Interviewer: The target is SsrA-binding protein from Anaplasmataceae, or possibly one domain of it, with this sequence: MEIIVENRKAKFEYFILEEFEAGLVLLGSEVKSLRERKANISDAYVIERNMEMWLHNMHISEYKSATRTNHRPKRDRKLLLHKKEINKLIGQIKTTGITVIPLSVYFNNKGLAKTKIAIVKGKKLYDKRATIKQREWDREKRRISKNNF

The starting design is a 71-residue minibinder: MPEYDEDVEVVQELLSENGLEATEVIDESELEALIDENGSAFGIEVDGEIIYVLENEDGDVKAYVKPDEEQ

Computed backbone of the complex, before any changes:
């Protein structure tokens, strides 16, 4: 197993309820870019379209040595799952407070690209923490201006 | 002269690395059953068609395509 990319912030933002391995449908240029580890899943999530599961907002950089038209970096990518898993995910996506996200993308020992996806529930966050971070940033700006002494 | 195709190249590399020669044609219901039974699938899109690469229970990798354009 060769890990390409991980969503390291997921444990910080979510409770992980259940995990699944899914296959990916990719273009050849995307596979080549993944071999170079040029991907980002930090903002990616799973959506439902016509009873199919799709990975939305995954970024795969263009493959610079491609001899044909490259891929769009953020194109939606179809997920391959057991039918029973698809049915569960469709139900879960409709549940308030639940989302489905990729935790990692990897090649298995046969060279197949896979993603570990998870049903997750958001952790409670206080709006005051965002306000405190903004105030800290504002204080730092004022401190910098004063240091122009 | 054959034109270079990254999609075809990636499929051929994957098959060669796993000791395979070619893809098999199967109908959609058989493909869905294979994906459902094995669950370890990957796909490469070539010219709007998906070549499915499945790892079976014995750890063997095989590649499949659906027959020509059926709904």
């Amino acid at each position: 197993m060769e890990i390409i990319v991980e969503n390291r912030k997921a444990k910080f933002e979510y409770f992980i309820l259940e995990e699944f391995e899914a296959g990916l449908v990719l273009l050849g240029s995307e596979v080549k870019s993944l071999r170079e580890r040029k991907a980002n899943i930090s903002d990616a999530y799973v959506i439902e379209r016509n009873m199919e599961m799709w990975l939305h907002n995954m970024h795969i950089s263009e493959y610079k040595s491609a001899t044909r038209t490259n891929h769009r970096p953020k194109r939606d990518r179809k997920l391959l799952l057991h039918k029973k898993e698809i049915n569960k995910l469709i139900g879960q996506i409709k549940t308030t407070g639940i989302t489905v996200i990729p935790l990692s993308v990897y090649f298995n020992n046969k060279g197949l690209a896979k993603t570990k996806i998870a049903i997750v529930k958001g952790k409670k966050l206080y709006d005051k923490r965002a306000t405190i971070k903004q105030r800290e940033w504002d204080r730092e700006k004022r401190r910098i201006s004063k240091n122009n002494f | 002269m054959p034109e270079y195709d990254e999609d075809v190249e990636v499929v051929q590399e994957l098959l060669s690395e796993n000791g395979l020669e070619a893809t098999e044609v199967i109908d959609e219901s058989e493909l869905e059953a294979l994906i459902d039974e094995n669950g370890s699938a990957f796909g490469i899109e070539v010219d709007g068609e998906i070549i499915y690469v499945l790892e079976n229970e014995d750890g063997d990798v095989k590649a499949y395509v659906k027959p020509d354009e059926e709904q």

How does it sit?

Designer: All structures and outcomes here are computed, and none is confirmed by experiment. The binder's first strand pairs with the target's backbone at Leu24 and Leu26, while binder Phe42 lies against target Leu26, Leu112 and Ala113. Acidic residues in and just before the binder's first helix form salt bridges with target Lys32, Arg35 and Arg68. Its second strand reaches the target's hairpin around Lys110. Each variant is compared with the parent sequence, meaning the best design so far.

Interviewer: What does N18S do?

Designer: Predicted affinity is about the same, so the parent sequence stays. Asn18, in the binder's first helix, hydrogen-bonds to the backbone of target Lys110. The shorter serine makes no lasting contact, which suggests that this bond is dispensable.

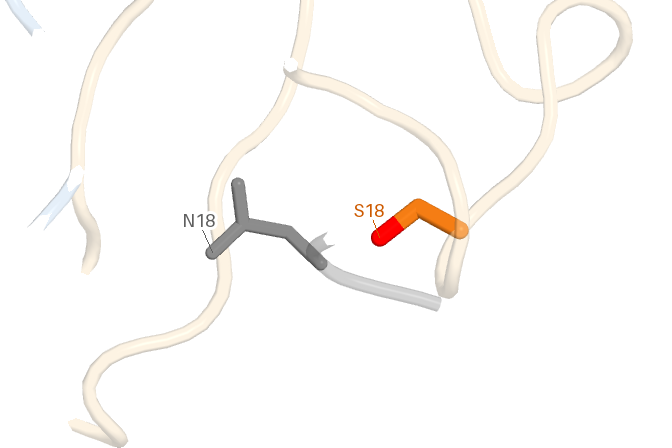
N18S, with the old binder laid onto the new pose, the old side chain gray and the new one orange; target residues, blue in these close-ups, are too distant to appear. Throughout, dashed lines are the polar contacts of just the one model drawn; some don't hold up in repeat predictions, and the text doesn't count them.

Interviewer: And E17K, next door?

Designer: That substitution is expected to help, and it enters the parent sequence. Glu17 has no persistent partner, whereas lysine rests against target Lys110 and Gly111. Its long hydrocarbon stem may cover that turn usefully, despite the positive charge nearby.

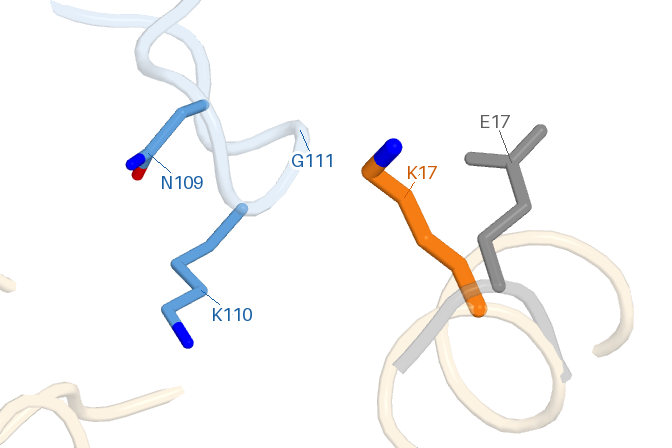
E17K with target Asn109, Lys110 and Gly111.

Interviewer: What about E55K?

Designer: Predicted affinity is far lower, and the variant is dropped. Glu55, on the binder's second strand, hydrogen-bonds to target Asn108 and lies along target Lys110. With lysine, the binder has no reliable placement. A carboxylate can accept that bond and complement the target's positive charge, and lysine does neither.

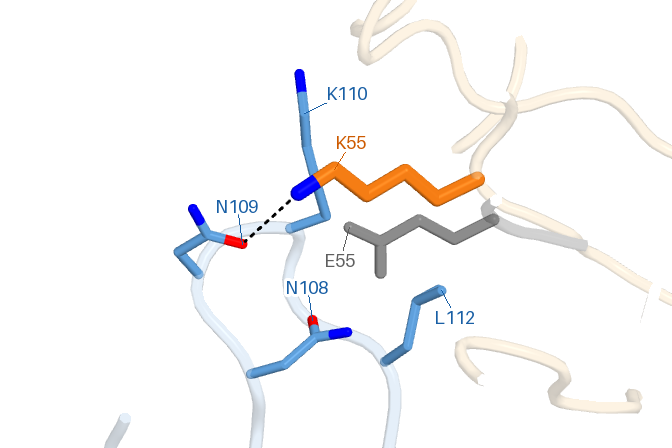
E55K with target Asn108, Asn109, Lys110 and Leu112.

Interviewer: How does D36E fare?

Designer: It is expected to hurt, so Asp36 stays in the binder's second helix. Glutamate keeps the hydrogen bond to the backbone of target Lys83 and adds contact with target His82, but binder Asp5 stops resting against target Arg68. The longer side chain may shift the binder, though the contacts give no clear explanation.

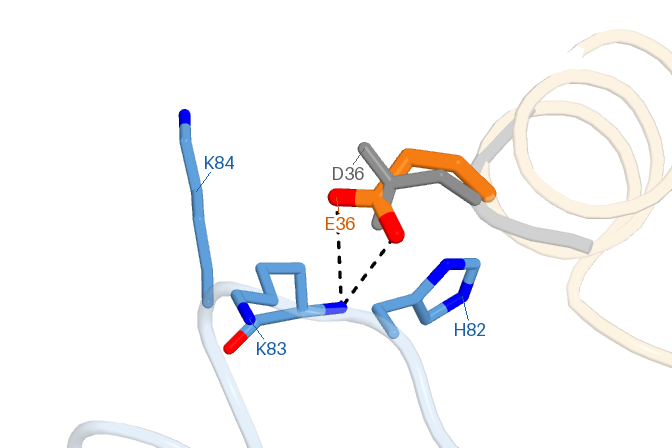
D36E with target His82, Lys83 and Lys84.

Interviewer: What happens with Y4L/I44L/E45I/D68Y?

Designer: Predicted affinity is higher, and this becomes the parent sequence. On the binder's first strand, Ile45 keeps the glutamate's backbone pairing with target Leu26 and its contact with Leu27, and adds target Val25. A branched hydrophobic residue plausibly suits that greasy patch. Binder Leu44 only grazes the target, and binder Leu4 and Tyr68 make no stable contact. Elsewhere, binder Ile35 gains contact with target Leu80 and His82. No single substitution can take the credit.

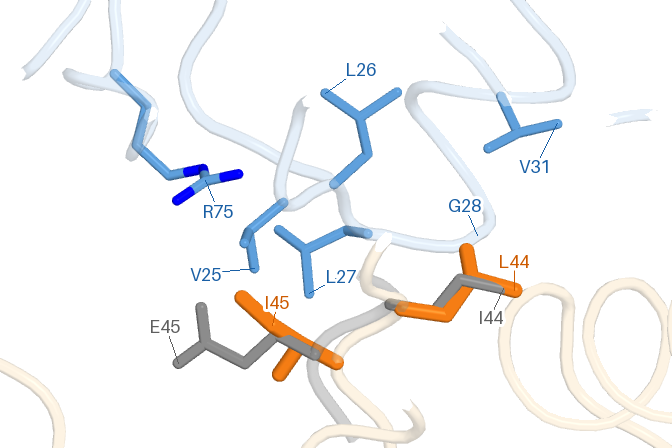
E45I and I44L with target Val25, Leu26, Leu27, Gly28, Val31 and Arg75.

Interviewer: And P2Y/L4T/I45A/I50P?

Designer: This set is expected to hurt badly and is discarded. The binder's position becomes uncertain. In the parent sequence, Ile45 and Ile50 both cover target Val25, while Pro2 and Leu4 offer little contact. Alanine removes hydrophobic bulk and proline tends to disrupt strands, so either could contribute.

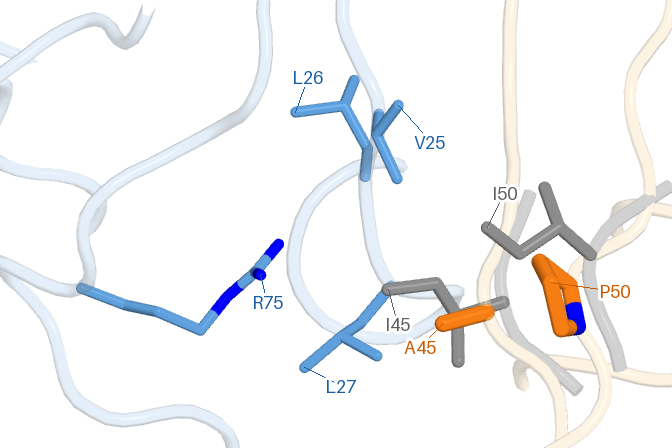
I45A and I50P with target Val25, Leu26, Leu27 and Arg75.

Interviewer: What comes of E6R/E9R/I35N/E55G?

Designer: Much lower predicted affinity, with no dependable binding arrangement, so the parent sequence stands. Binder Glu6 and Glu9 normally sit by target Lys32, where arginines would bring like charges together. Asparagine makes binder position 35 polar beside target Leu80, and glycine removes the side chain that bonds to target Asn108. These effects cannot be separated.

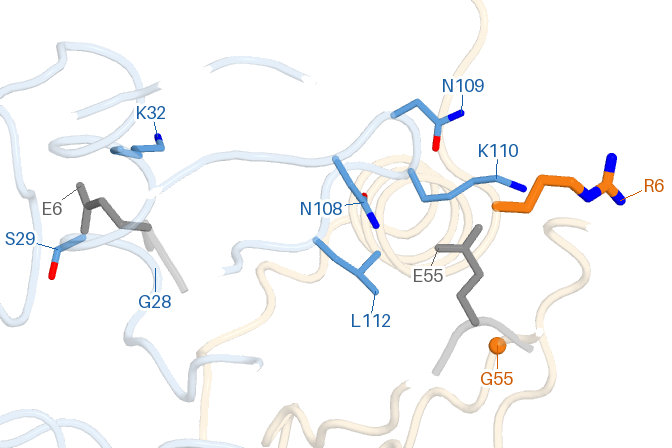
E6R and E55G, laid onto the earlier design's pose, with target Gly28, Ser29, Lys32, Asn108, Asn109, Lys110 and Leu112.

Interviewer: What does E55A do alone?

Designer: It is expected to hurt severely and is not kept. The binder again lacks a well-defined position. Alanine adds no positive charge, so repulsion cannot be the whole story at this site. Losing the glutamate's interactions with target Asn108 and Lys110 appears to be enough.

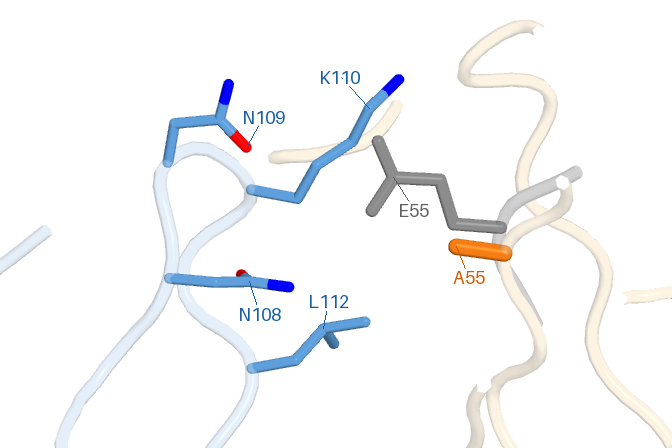
E55A with target Asn108, Asn109, Lys110 and Leu112.

Interviewer: How about E6Q/E13L/D36P/E55R?

Designer: Predicted affinity falls sharply, the docking is unresolved, and the variant is set aside. Glutamine removes the binder's negative charge beside target Lys32, leucine cannot keep the salt bridge to target Arg35, and proline may distort the second helix near target Lys83. Replacing binder Glu55 could account for the result by itself.

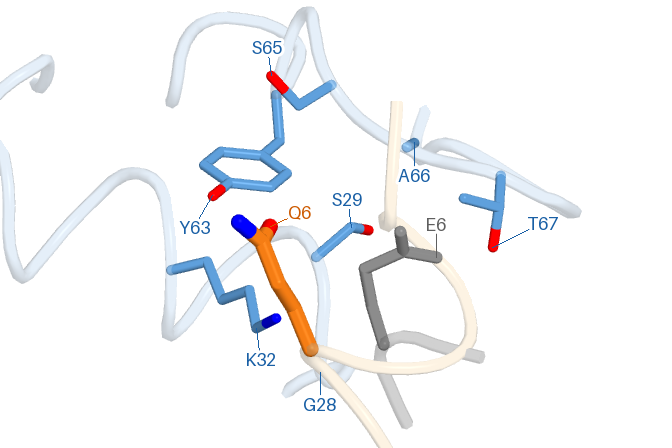
E6Q, laid onto the earlier design's pose, with target Gly28, Ser29, Lys32, Tyr63, Ser65, Ala66 and Thr67.

Interviewer: And P2Q/D7H/N38E/S40I?

Designer: Predicted affinity is essentially unchanged, and the parent sequence remains. Binder His7 keeps the aspartate's bond to the backbone of target Gly28 and adds bonds to target Ser29 and Thr69. Binder Ile40 trades the serine's hydrogen bond to target Lys114 for contact with target Ala22, Leu81 and His82. Binder Gln2 and Glu38 find no regular partner, and binder Ala41 loses target Leu80 and Lys114. The gains and losses may cancel.

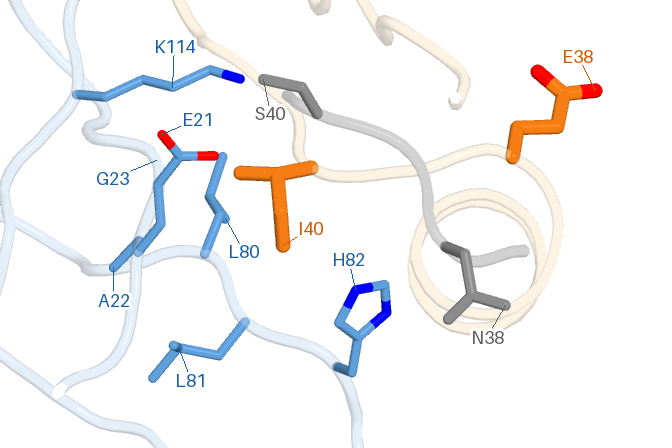
S40I and N38E with target Glu21, Ala22, Gly23, Leu80, Leu81, His82 and Lys114.

Interviewer: What about V10Y/L14F/E28D/E55Y?

Designer: The combination is expected to hurt greatly, leaves no trustworthy placement, and is rejected. Binder Val10 normally fits against target Gly28, Val31 and Lys32, and binder Leu14 against target Gly111, so aromatic rings may crowd both sites. Binder Asp28 retains a negative charge that sits near target Glu52 in the parent sequence. With binder Glu55 also gone, crowding remains a guess.

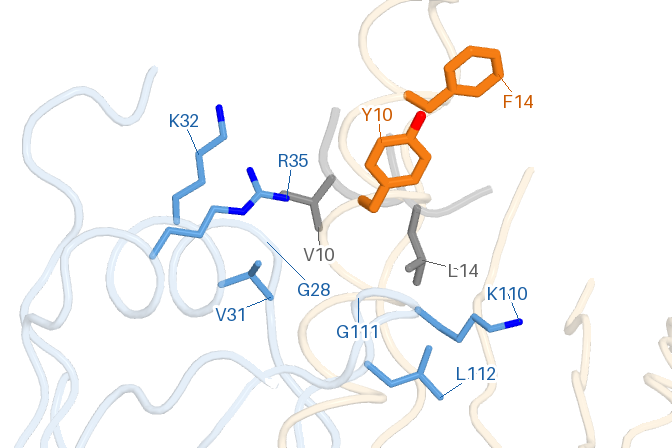
V10Y and L14F, laid onto the earlier design's pose, with target Gly28, Val31, Lys32, Arg35, Lys110, Gly111 and Leu112.

Interviewer: And L14Y/L44H?

Designer: Predicted affinity is much lower, so neither is retained. The binder has no settled position even though it keeps Glu55. Tyrosine may be too bulky against target Gly111, and histidine puts a polar ring where leucine skims target Leu26, Leu27 and Val31. Either might also disturb the binder's own fold.

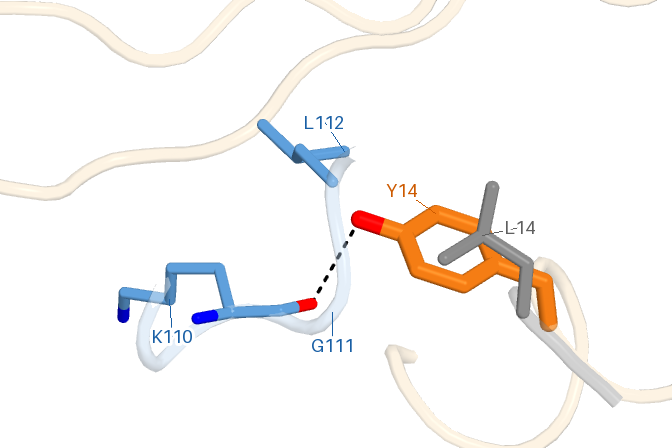
L14Y with target Lys110, Gly111 and Leu112.

Interviewer: What is the effect of E9M/E28H/S40N/E55A?

Designer: It is expected to hurt a great deal, and the parent sequence is kept. The binder still docks, but Met9 loses the salt bridge to target Lys32, Asn40 the hydrogen bond to target Lys114, and Ala55 the bond to target Asn108. Binder His28 removes a negative charge near target Glu52, but any relief seems too small to compensate.

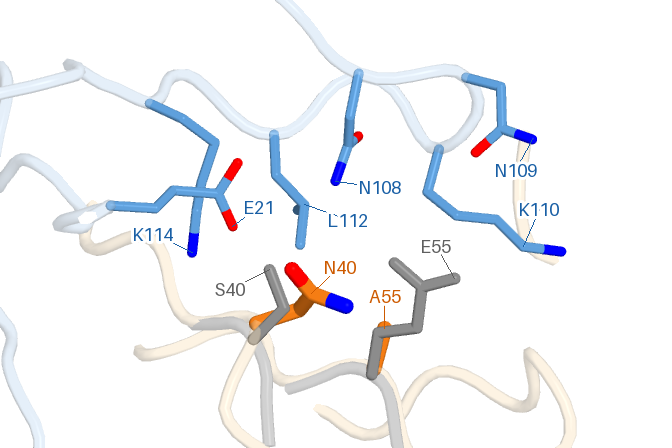
S40N and E55A with target Glu21, Asn108, Asn109, Lys110, Leu112 and Lys114.

Interviewer: How does E9A/A41R/F42W/I45V do?

Designer: Its predicted affinity is far lower, with no convincing placement, and it goes no further. Alanine cannot pair with target Lys32, and the other substitutions alter the binder's first strand. Arginine brings bulk and charge beside target Leu80 and Lys114, tryptophan may overfill the phenylalanine's site by target Leu26 and Leu112, and valine offers less surface to target Val25. Which matters most is unknown.

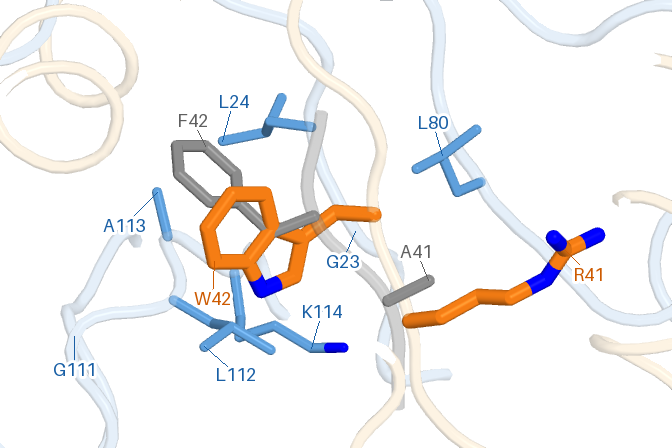
F42W and A41R, laid onto the earlier design's pose, with target Gly23, Leu24, Leu80, Gly111, Leu112, Ala113 and Lys114.

Interviewer: What does P2K do?

Designer: It is expected to help and joins the parent sequence. Pro2, at the binder's N-terminal end, only brushes target Arg68, and lysine has no consistent partner. Binder Leu14 gains contact with target Leu112, but the local contacts do not explain the improvement.

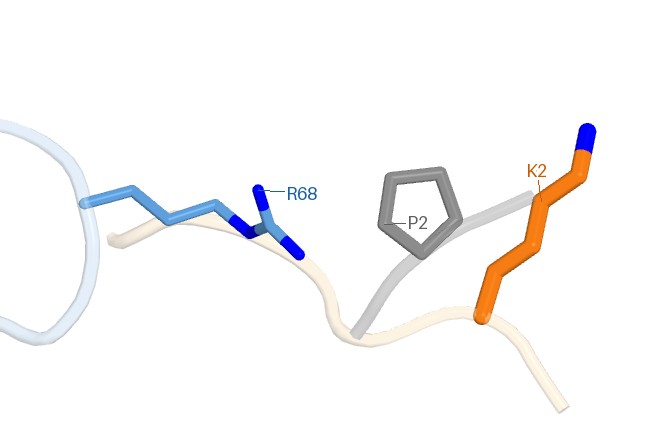
P2K with target Arg68.

Interviewer: And E6D/G39V?

Designer: Predicted affinity is higher, and both carry forward. Binder Asp6 gives up the glutamate's contacts with target Ser29, Tyr63 and Ala66, but forms a salt bridge with target Lys32 and hydrogen-bonds to target Thr67. The shorter acid may place its charge better. Binder Val39 lightly touches target Lys114, while binder Ala41 loses its bond to that residue. The two substitutions' contributions are not isolated.

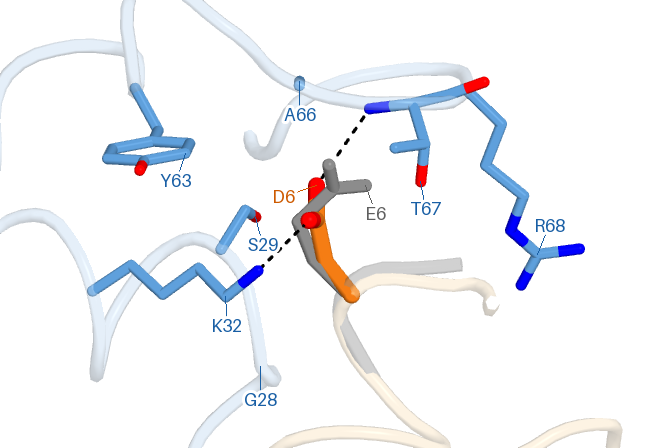
E6D with target Gly28, Ser29, Lys32, Tyr63, Ala66, Thr67 and Arg68.

Interviewer: Which design is best overall?

Designer: The one carrying P2K/Y4L/E6D/E17K/G39V/I44L/E45I/D68Y. Its interface is modelled with confidence, and its predicted affinity is far higher than the starting design's. Its sequence is: MKELDDDVEVVQELLSKNGLEATEVIDESELEALIDENVSAFGLIVDGEIIYVLENEDGDVKAYVKPYEEQ

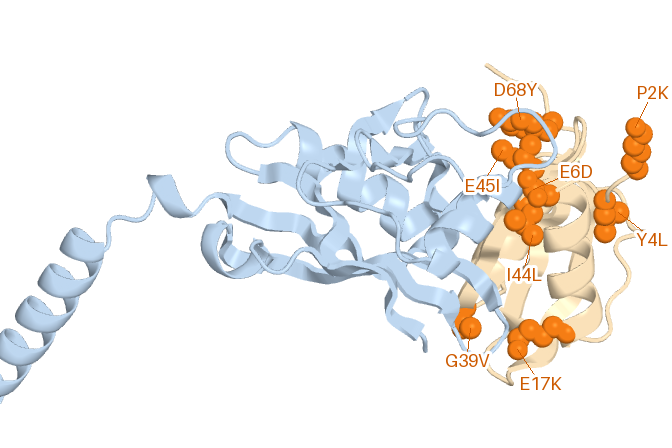
The final complex, with the target pale blue, the binder pale orange and side chains that differ from the start as orange spheres.

Interviewer: What does this target want from a binder?

Designer: The predictions favor an edge strand, with binder Gly43 and Ile45 pairing along target Leu24 and Leu26. They favor hydrophobic side chains, namely binder Phe42, Ile45, Ile50 and Ile35, over target Leu112, Leu27, Val25 and Leu80. Acids at binder positions 5, 6, 9 and 13 complement target Arg68, Lys32 and Arg35.

Single substitutions give the firmest guidance: keep binder Glu55 beside target Asn108 and Lys110, prefer aspartate to glutamate at binder position 36, and prefer lysine to the starting residues at positions 2 and 17. More tentatively, since these changes come only in groups, the predictions argue against aromatic rings at binder positions 10 and 14, bulkier residues at 41 and 42, histidine at 44, proline at 50, and stripping the first helix of the acids that face the target.